# Designing a minibinder against L-rhamnose mutarotase

The binder covers a patch of bacterial L-rhamnose mutarotase where strands meet neighboring loops, presenting a mix of polar and hydrophobic side chains. It is a helical minibinder of 84 residues.

Target sequence: MKQAFVMQLKPGCEAQYRQRHDEIWPDLVVLLKDYGIADYHIYLQPQTLQLFAHCSVPDNFDGAALKQEAVMQRWWHSMSPLMATLPGSHEPLSIPLQPMFCLE

Starting binder sequence: GPRELILRLRAERDPDRFTDADAAELARAHQEDPNFLEKVFEEEGFEEDEKRYMRQLLSEAQLQMQYPMSQGMSFEEAYRALAQ

A model of the two together, with the target as the first chain:
């Protein structure tokens, strides 16, 4: 099952955002793969600093459980100075995108 | 008003001072006139890097409004929540 969403990077944070993902924590990679997340790609629109992401998740994907994982929470806390976040949270502001077309 | 906000944000040029209330005001100005920001740029002689910065702040403001609206709030409800 495909998911896509948009997030927002803060001004001046492009290089650091890229570097943090180049140096992504091994424990986070293991966690994401254990939840079945695959083909995870993030793209930057450099004029607006919107971040467009998509991935594949299994049909039984438990996103609510993933959000409660300590490693996920620590990653979000470390990334939160670079990005817009949800109210009262370190979780990145994220807007789900509607699928409009799929070429099989 | 929204013109004075844009001029202040240019003068500050500091993302850490961009508040939720600033975002709500900027998003409302754009909602009322999608061309408002570009008109201010022309009238006040913004440099290209200043325009880029302001467009990035507008993008942040729009996403901050879009989230509560995706949860069922009207534009006005989302504005009030963000503006506090």
């Amino acid at each position: 099952m495909k998911q896509a969403f948009v997030m927002q990077l803060k001004p001046g944070c492009e290089a650091q955002y890229r570097q943090r993902h180049d140096e992504i924590w091994p424990d986070l990679v293991v966690l994401l793969k254990d939840y079945g997340i695959a083909d995870y790609h993030i793209y930057l629109q450099p004029q607006t600093l919107q971040l467009f992401a998509h991935c594949s998740v299994p049909d039984n994907f438990d996103g609510a459980a993933l959000k409660q994982e300590a490693v996920m929470q620590r990653w979000w806390h470390s990334m939160s100075p670079l990005m817009a976040t949800l109210p009262g949270s370190h979780e990145p502001l994220s807007i789900p995108l509607q699928p409009m077309f799929c070429l099989e | 008003g929204p013109r004075e906000l844009i001029l202040r944000l240019r003068a500050e040029r500091d993302p850490d001072r961009f508040t939720d209330a600033d975002a709500a005001e900027l998003a409302r100005a754009h909602q009322e006139d999608p061309n408002f920001l570009e008109k201010v740029f022309e009238e006040e002689g913004f440099e290209e890097d200043e325009k880029r910065y302001m467009r990035q702040l507008l993008s942040e403001a729009q996403l901050q409004m879009q989230y509560p609206m995706s949860q069922g709030m009207s534009f006005e409800e989302a504005y009030r929540a963000l503006a506090q």

All structures and binding outcomes here are computed, not measured. Each design mutates the template, meaning the best design so far, and is compared with it.

## 1. Q64Y+S70Q

Which is predicted to bind more tightly, Q64Y+S70Q or the starting template? The new design, so both mutations carry forward.

In binder helix 4, Gln64 only grazes target Leu93, whereas the larger Tyr64 packs against target Ala84 and Leu93 and hydrogen-bonds to the Thr85 backbone. Binder Ser70 has no steady contact, while Gln70 bonds to the backbone of target Pro96. Binder Glu60 loses its salt bridge to target Lys10. Either mutation could account for the gain.

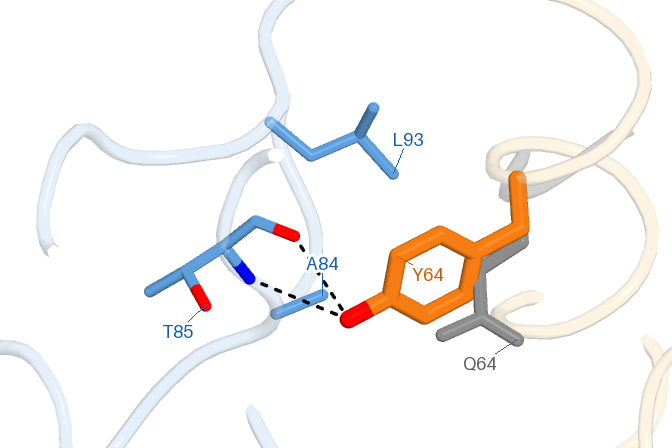
Q64Y, with the old side chain gray, the new one orange, and target Ala84, Thr85 and Leu93 blue. Only one of the repeated predictions is pictured each time, with dashes for its possible hydrogen bonds; the text follows the consensus of the predictions, so the two can differ.

## 2. Q56G+Y67I

Would swapping in Q56G+Y67I upgrade predicted binding? No, it is a large downgrade.

In the template, helix 4 rests Gln56 on target Thr48 and Leu49, and Tyr67 on target Leu86, Leu93 and Ile95. The new design cannot be placed reliably. Lost packing or glycine's tendency to loosen helices may be responsible.

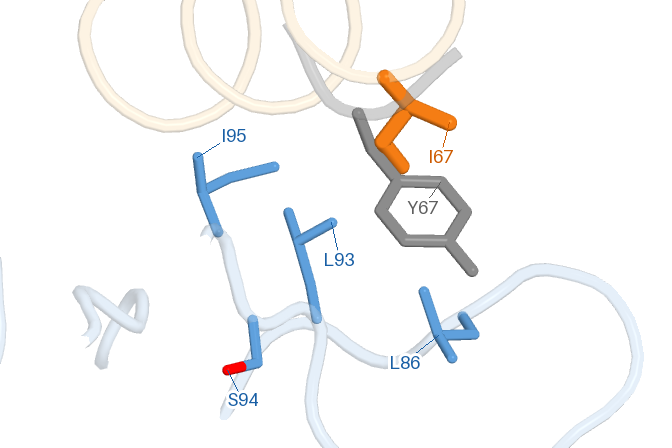
Y67I beside target Leu86, Leu93, Ser94 and Ile95.

## 3. D20L

Does D20L bring stronger modelled binding than the template's? Yes, much stronger, and this design becomes the template.

Asp20, in binder helix 2, has no lasting target contact. Leu20 lies against target Pro87, and binder Tyr64 adds packing against target Thr85. A nonpolar side chain probably suits the proline ring better than a carboxylate does.

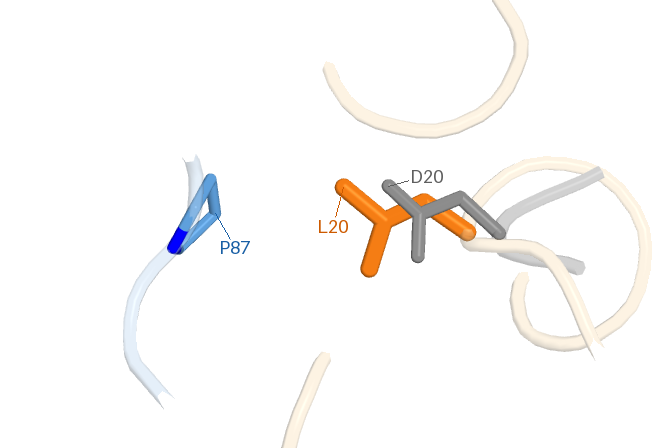
D20L beside target Pro87.

## 4. D16E

Is D16E tolerated without loss of predicted affinity? Yes, with little change, so the template stays.

In a binder loop, Asp16 brushes target Lys10, while Glu16 finds no steady partner. Binder Glu60 regains its salt bridge and binder Leu63 meets target Gln8, without evident benefit.

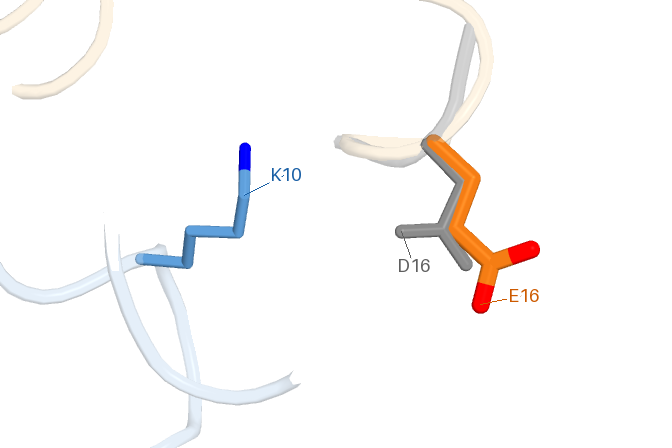
D16E near target Lys10.

## 5. Y64Q

Is Y64Q expected to make this a weaker binder? Yes, far weaker.

Binder Gln64 keeps the hydrogen bond to target Thr85 and contact with target Leu93, but loses the ring's packing against Ala84 and Thr85. This reversion isolates position 64 and suggests that the hydrogen bond alone is insufficient.

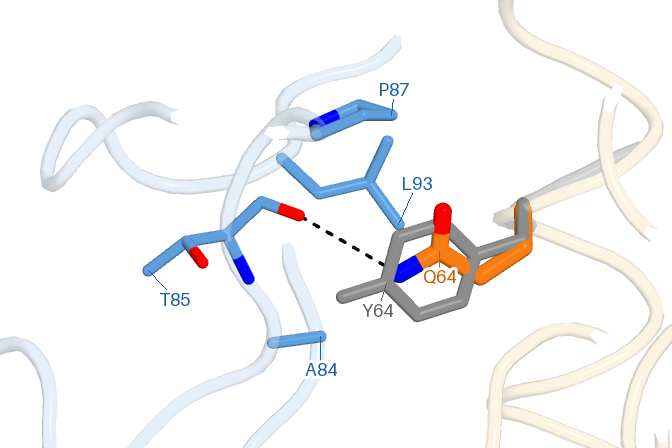
Y64Q beside target Ala84, Thr85, Pro87 and Leu93.

## 6. E60D+Y64Q

Is E60D+Y64Q predicted to be a stronger binder than the template? No, much weaker.

No dependable bound arrangement emerges. Binder Glu60, in helix 4, normally lies against target Gln8 and Ala84, which a shorter aspartate might not reach. However, Y64Q is already costly alone, so the effect of E60D is unknown.

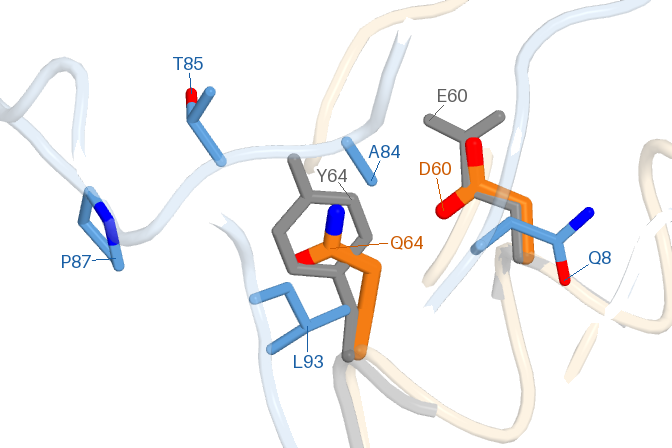
E60D+Y64Q with target Gln8, Ala84, Thr85, Pro87 and Leu93.

## 7. P15L

Between P15L and the template, which has the tighter computed binding? The template does.

Binder Pro15 sits in a loop against target Pro11, and Leu15 loses that contact. Although binder Glu60 and Leu63 gain interactions, proline's rigidity may be what holds this loop against the target.

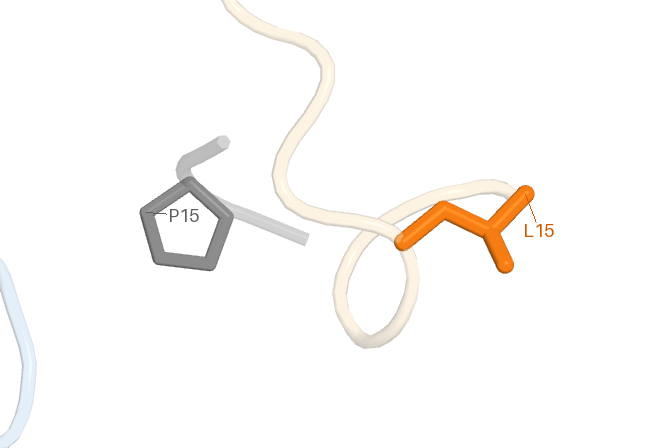
P15L, with the old binder laid onto the new pose and no target residue close enough to draw.

## 8. Y53L+Y64R

Suppose the binder carries Y53L+Y64R: is that a predicted upgrade? No, a downgrade.

In binder helix 4, Leu53 contacts target Pro11 as Tyr53 does. Binder Arg64 keeps the hydrogen bond to target Thr85 but lacks tyrosine's packing. Binder Gln56 and Leu63 also lose target Thr48 and Met7, respectively. This design cannot separate the two mutations' effects.

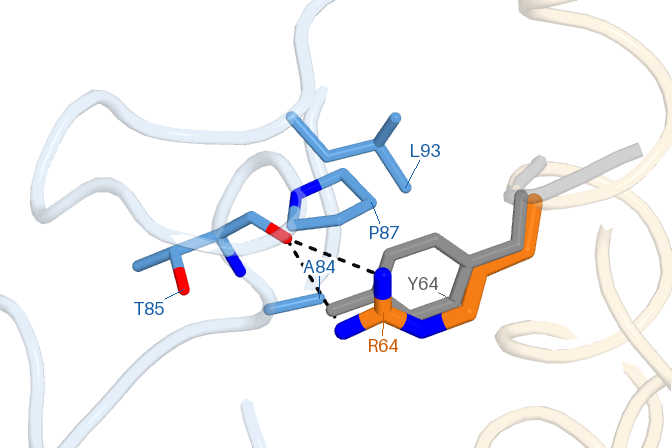
Y64R beside target Ala84, Thr85, Pro87 and Leu93.

## 9. Y64F

Does Y64F strengthen modelled binding? No, it weakens it sharply.

Phenylalanine keeps the ring of binder Tyr64 but lacks the hydroxyl that can bond to the backbone of target Thr85. That donor probably matters, though this design's placement is too uncertain to reveal its contacts.

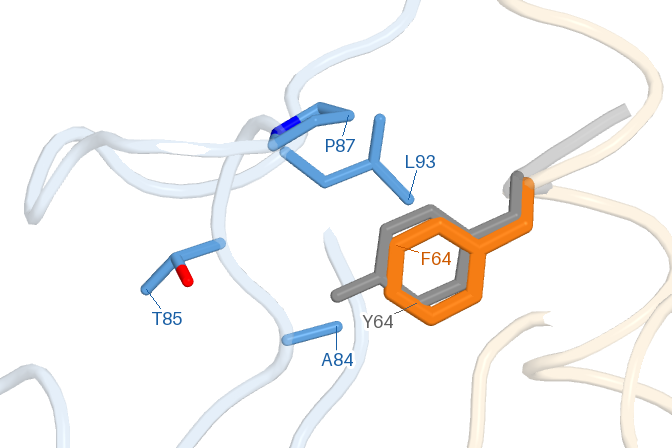
Y64F beside target Ala84, Thr85, Pro87 and Leu93.

## 10. Y64F+Q70I

Is Y64F+Q70I tolerated without loss of computed affinity? No, a great deal is lost.

Again there is no reliable pose. The template's Gln70 only skims target Ile95 and Pro96, and removing the binder's Tyr64 hydroxyl could explain the result by itself.

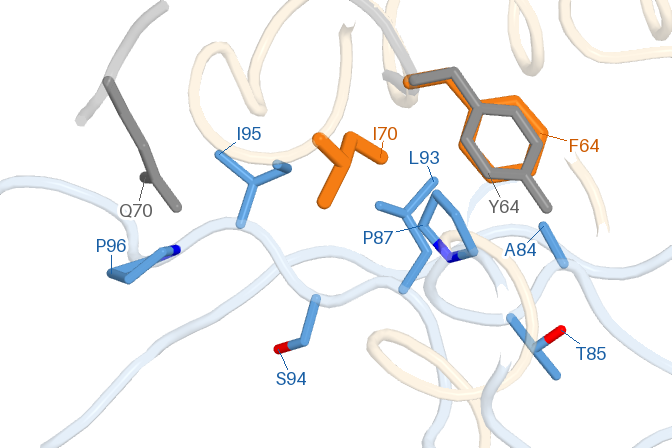
Y64F+Q70I laid onto the earlier design's pose, with target Ala84, Thr85, Pro87 and Leu93 through Pro96.

## 11. P68L

Does P68L make the binder weaker in prediction? It is stronger, in fact, and becomes the template.

Neither Pro68 nor Leu68 of the binder steadily contacts the target. Elsewhere, binder Ser59 gains a hydrogen bond to target Gln50, and binder Glu60 gains a backbone hydrogen bond with target Gln8 and a salt bridge to Lys10. Binder Leu63 loses target Met7. Removing a proline plausibly lets helix 4 settle into a better fit.

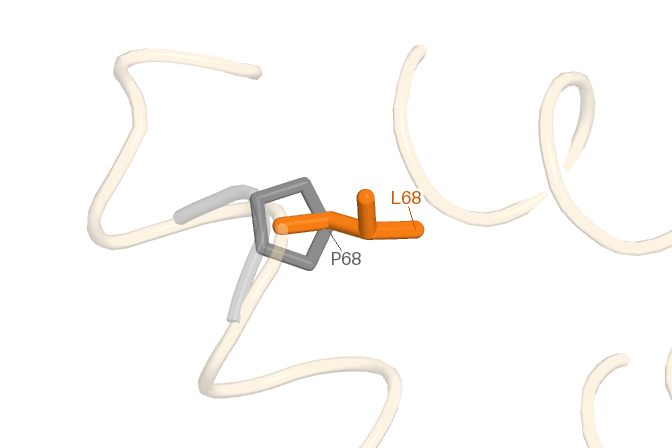
P68L, with no target residue close enough to draw.

## 12. E60L

Is E60L expected to bind more strongly than the template? No, far more weakly.

Binder Leu60 still touches target Gln8 but gives up glutamate's backbone hydrogen bond there, along with packing against target Ala84 and the Lys10 salt bridge. Binder Ser59 also loses target Gln50. A hydrophobic side chain appears ill-suited to this polar spot.

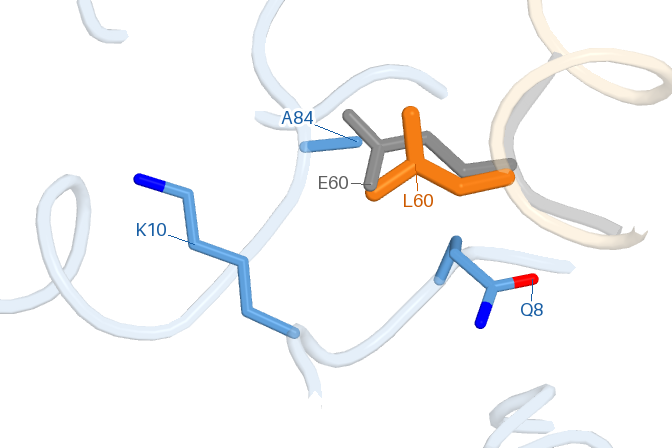
E60L beside target Gln8, Lys10 and Ala84.

## 13. Q70I

Which is modelled to bind more tightly, Q70I or the template? Neither; they look equivalent, and the binder keeps Gln70.

Binder Ile70 packs against target Pro96, which glutamine only brushes. The added contact seems to count for little.

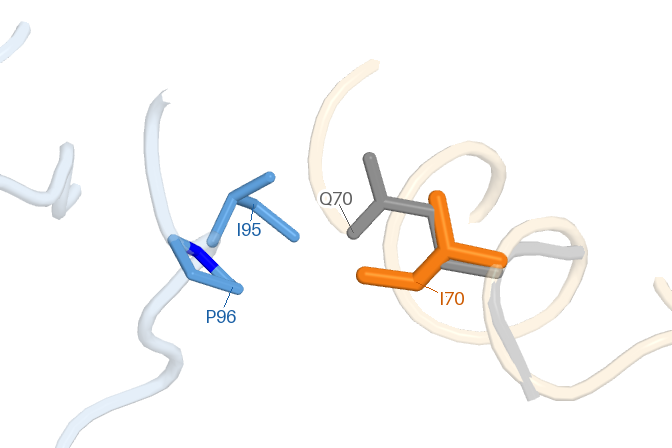
Q70I beside target Ile95 and Pro96.

## 14. Y64Q

With Leu68 now in the template, would Y64Q be a predicted upgrade? No, a steep downgrade.

Binder Gln64 retains the hydrogen bond to target Thr85 and contact with Leu93, but loses packing against target Ala84, Thr85 and Pro87. Binder Glu60's backbone bond with target Gln8 also disappears.

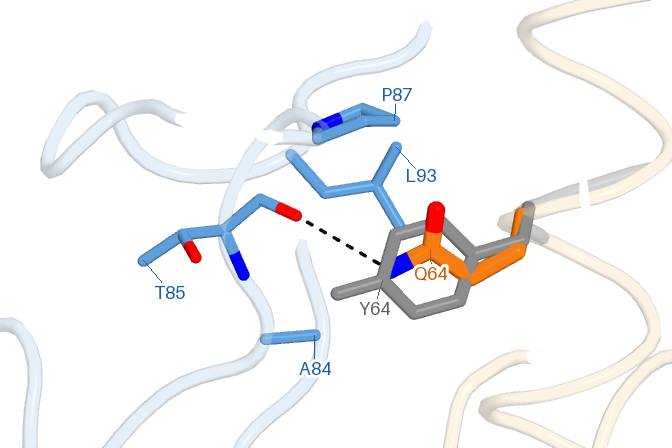
Y64Q with target Ala84, Thr85, Pro87 and Leu93.

## 15. L57Q+S59A

Does L57Q+S59A bring stronger computed binding? No, it falls greatly.

In binder helix 4, Ala59 cannot make serine's hydrogen bonds to target Gln8 and Gln50, and binder Glu60 loses its backbone bond too. Binder position 57 only grazes target Pro11 either way, though glutamine might disturb the binder's own packing. Either mutation could be responsible.

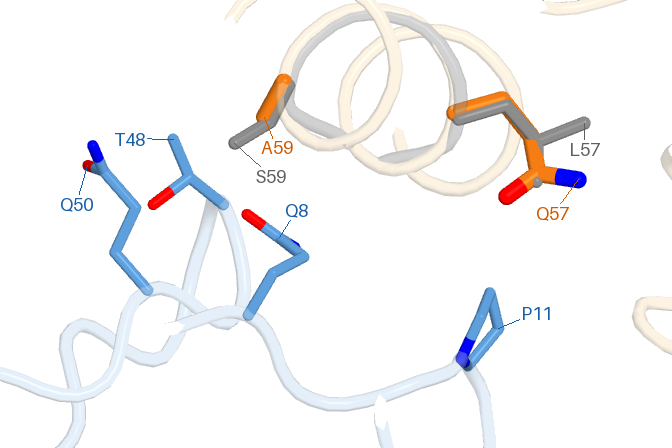
L57Q+S59A with target Gln8, Pro11, Thr48 and Gln50.

## 16. Y64L

Can the binder accept Y64L without losing predicted affinity? No, the loss is large.

Binder Leu64 reaches only target Leu93, giving up tyrosine's packing against target Ala84, Thr85 and Pro87 and its hydrogen bond. Hydrophobicity alone appears inadequate here.

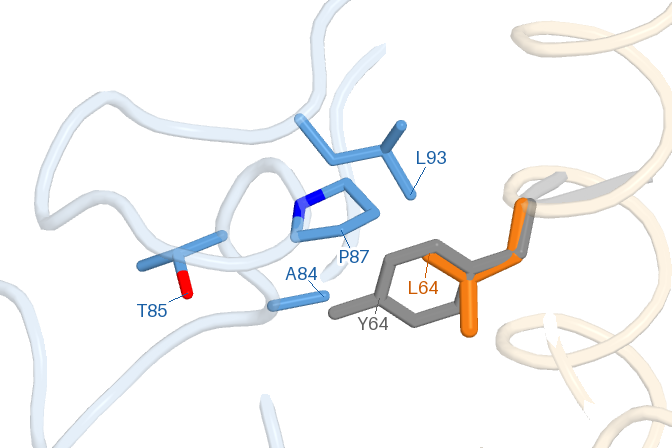
Y64L beside target Ala84, Thr85, Pro87 and Leu93.

## 17. Y64R

Is Y64R expected to weaken binding? No, it looks equivalent, so the template stays.

Binder Arg64 loses the ring's packing but keeps the bond to the backbone of target Thr85. Target Lys10 switches its salt bridge from binder Glu60 to Asp16. Glutamine makes the same hydrogen bond yet fares badly, so the contacts do not fully explain this result. It also suggests that Y53L contributes to the loss in design 8, although the template differs.

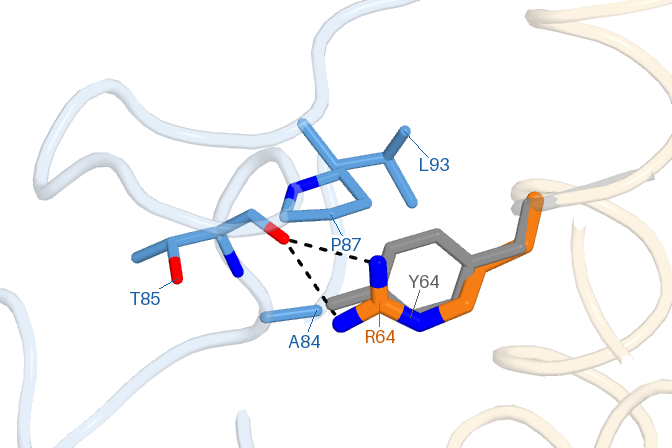
Y64R with target Ala84, Thr85, Pro87 and Leu93.

## What this target wants

The best overall is design 11, which carries D20L+Q64Y+P68L+S70Q and is predicted to bind far better than the start, with a confidently modelled interface.

Final sequence: GPRELILRLRAERDPDRFTLADAAELARAHQEDPNFLEKVFEEEGFEEDEKRYMRQLLSEAQLYMQYLMQQGMSFEEAYRALAQ

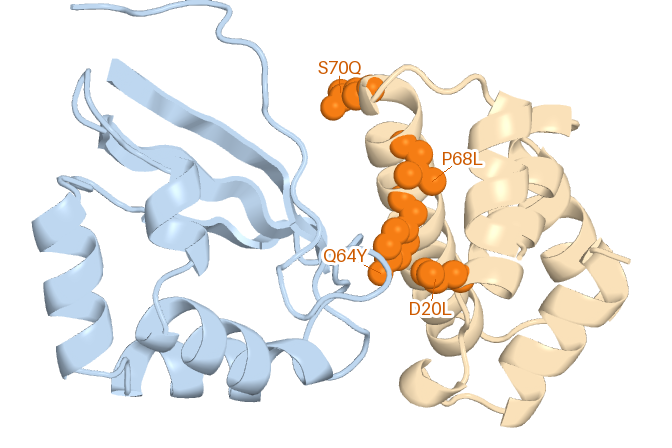
The final complex, with the target pale blue, the binder pale orange and side chains that differ from the start as orange spheres.

The predictions favor an interface carried by binder helix 4. Its polar center pairs binder Ser59 and Glu60 with target Gln8, Gln50 and Lys10. At binder position 64, they favor a long side chain that donates a hydrogen bond to the backbone of target Thr85: tyrosine or, in the final template, arginine. A hydrophobic leucine at binder position 20 adds contact with target Pro87.

Around these, binder Pro15 and Tyr53 meet target Pro11, binder Gln56 covers target Thr48 and Leu49, binder Leu63 meets target Val6 and Gln8, and binder Tyr67 covers target Leu86, Leu93 and Ile95. Of these supporting residues, only Pro15 is tested alone.

Within the binder, the predictions disfavor proline at 68, leucine at 15 or 60, and glutamine, leucine or phenylalanine at 64, while position 70 accepts glutamine and isoleucine about equally.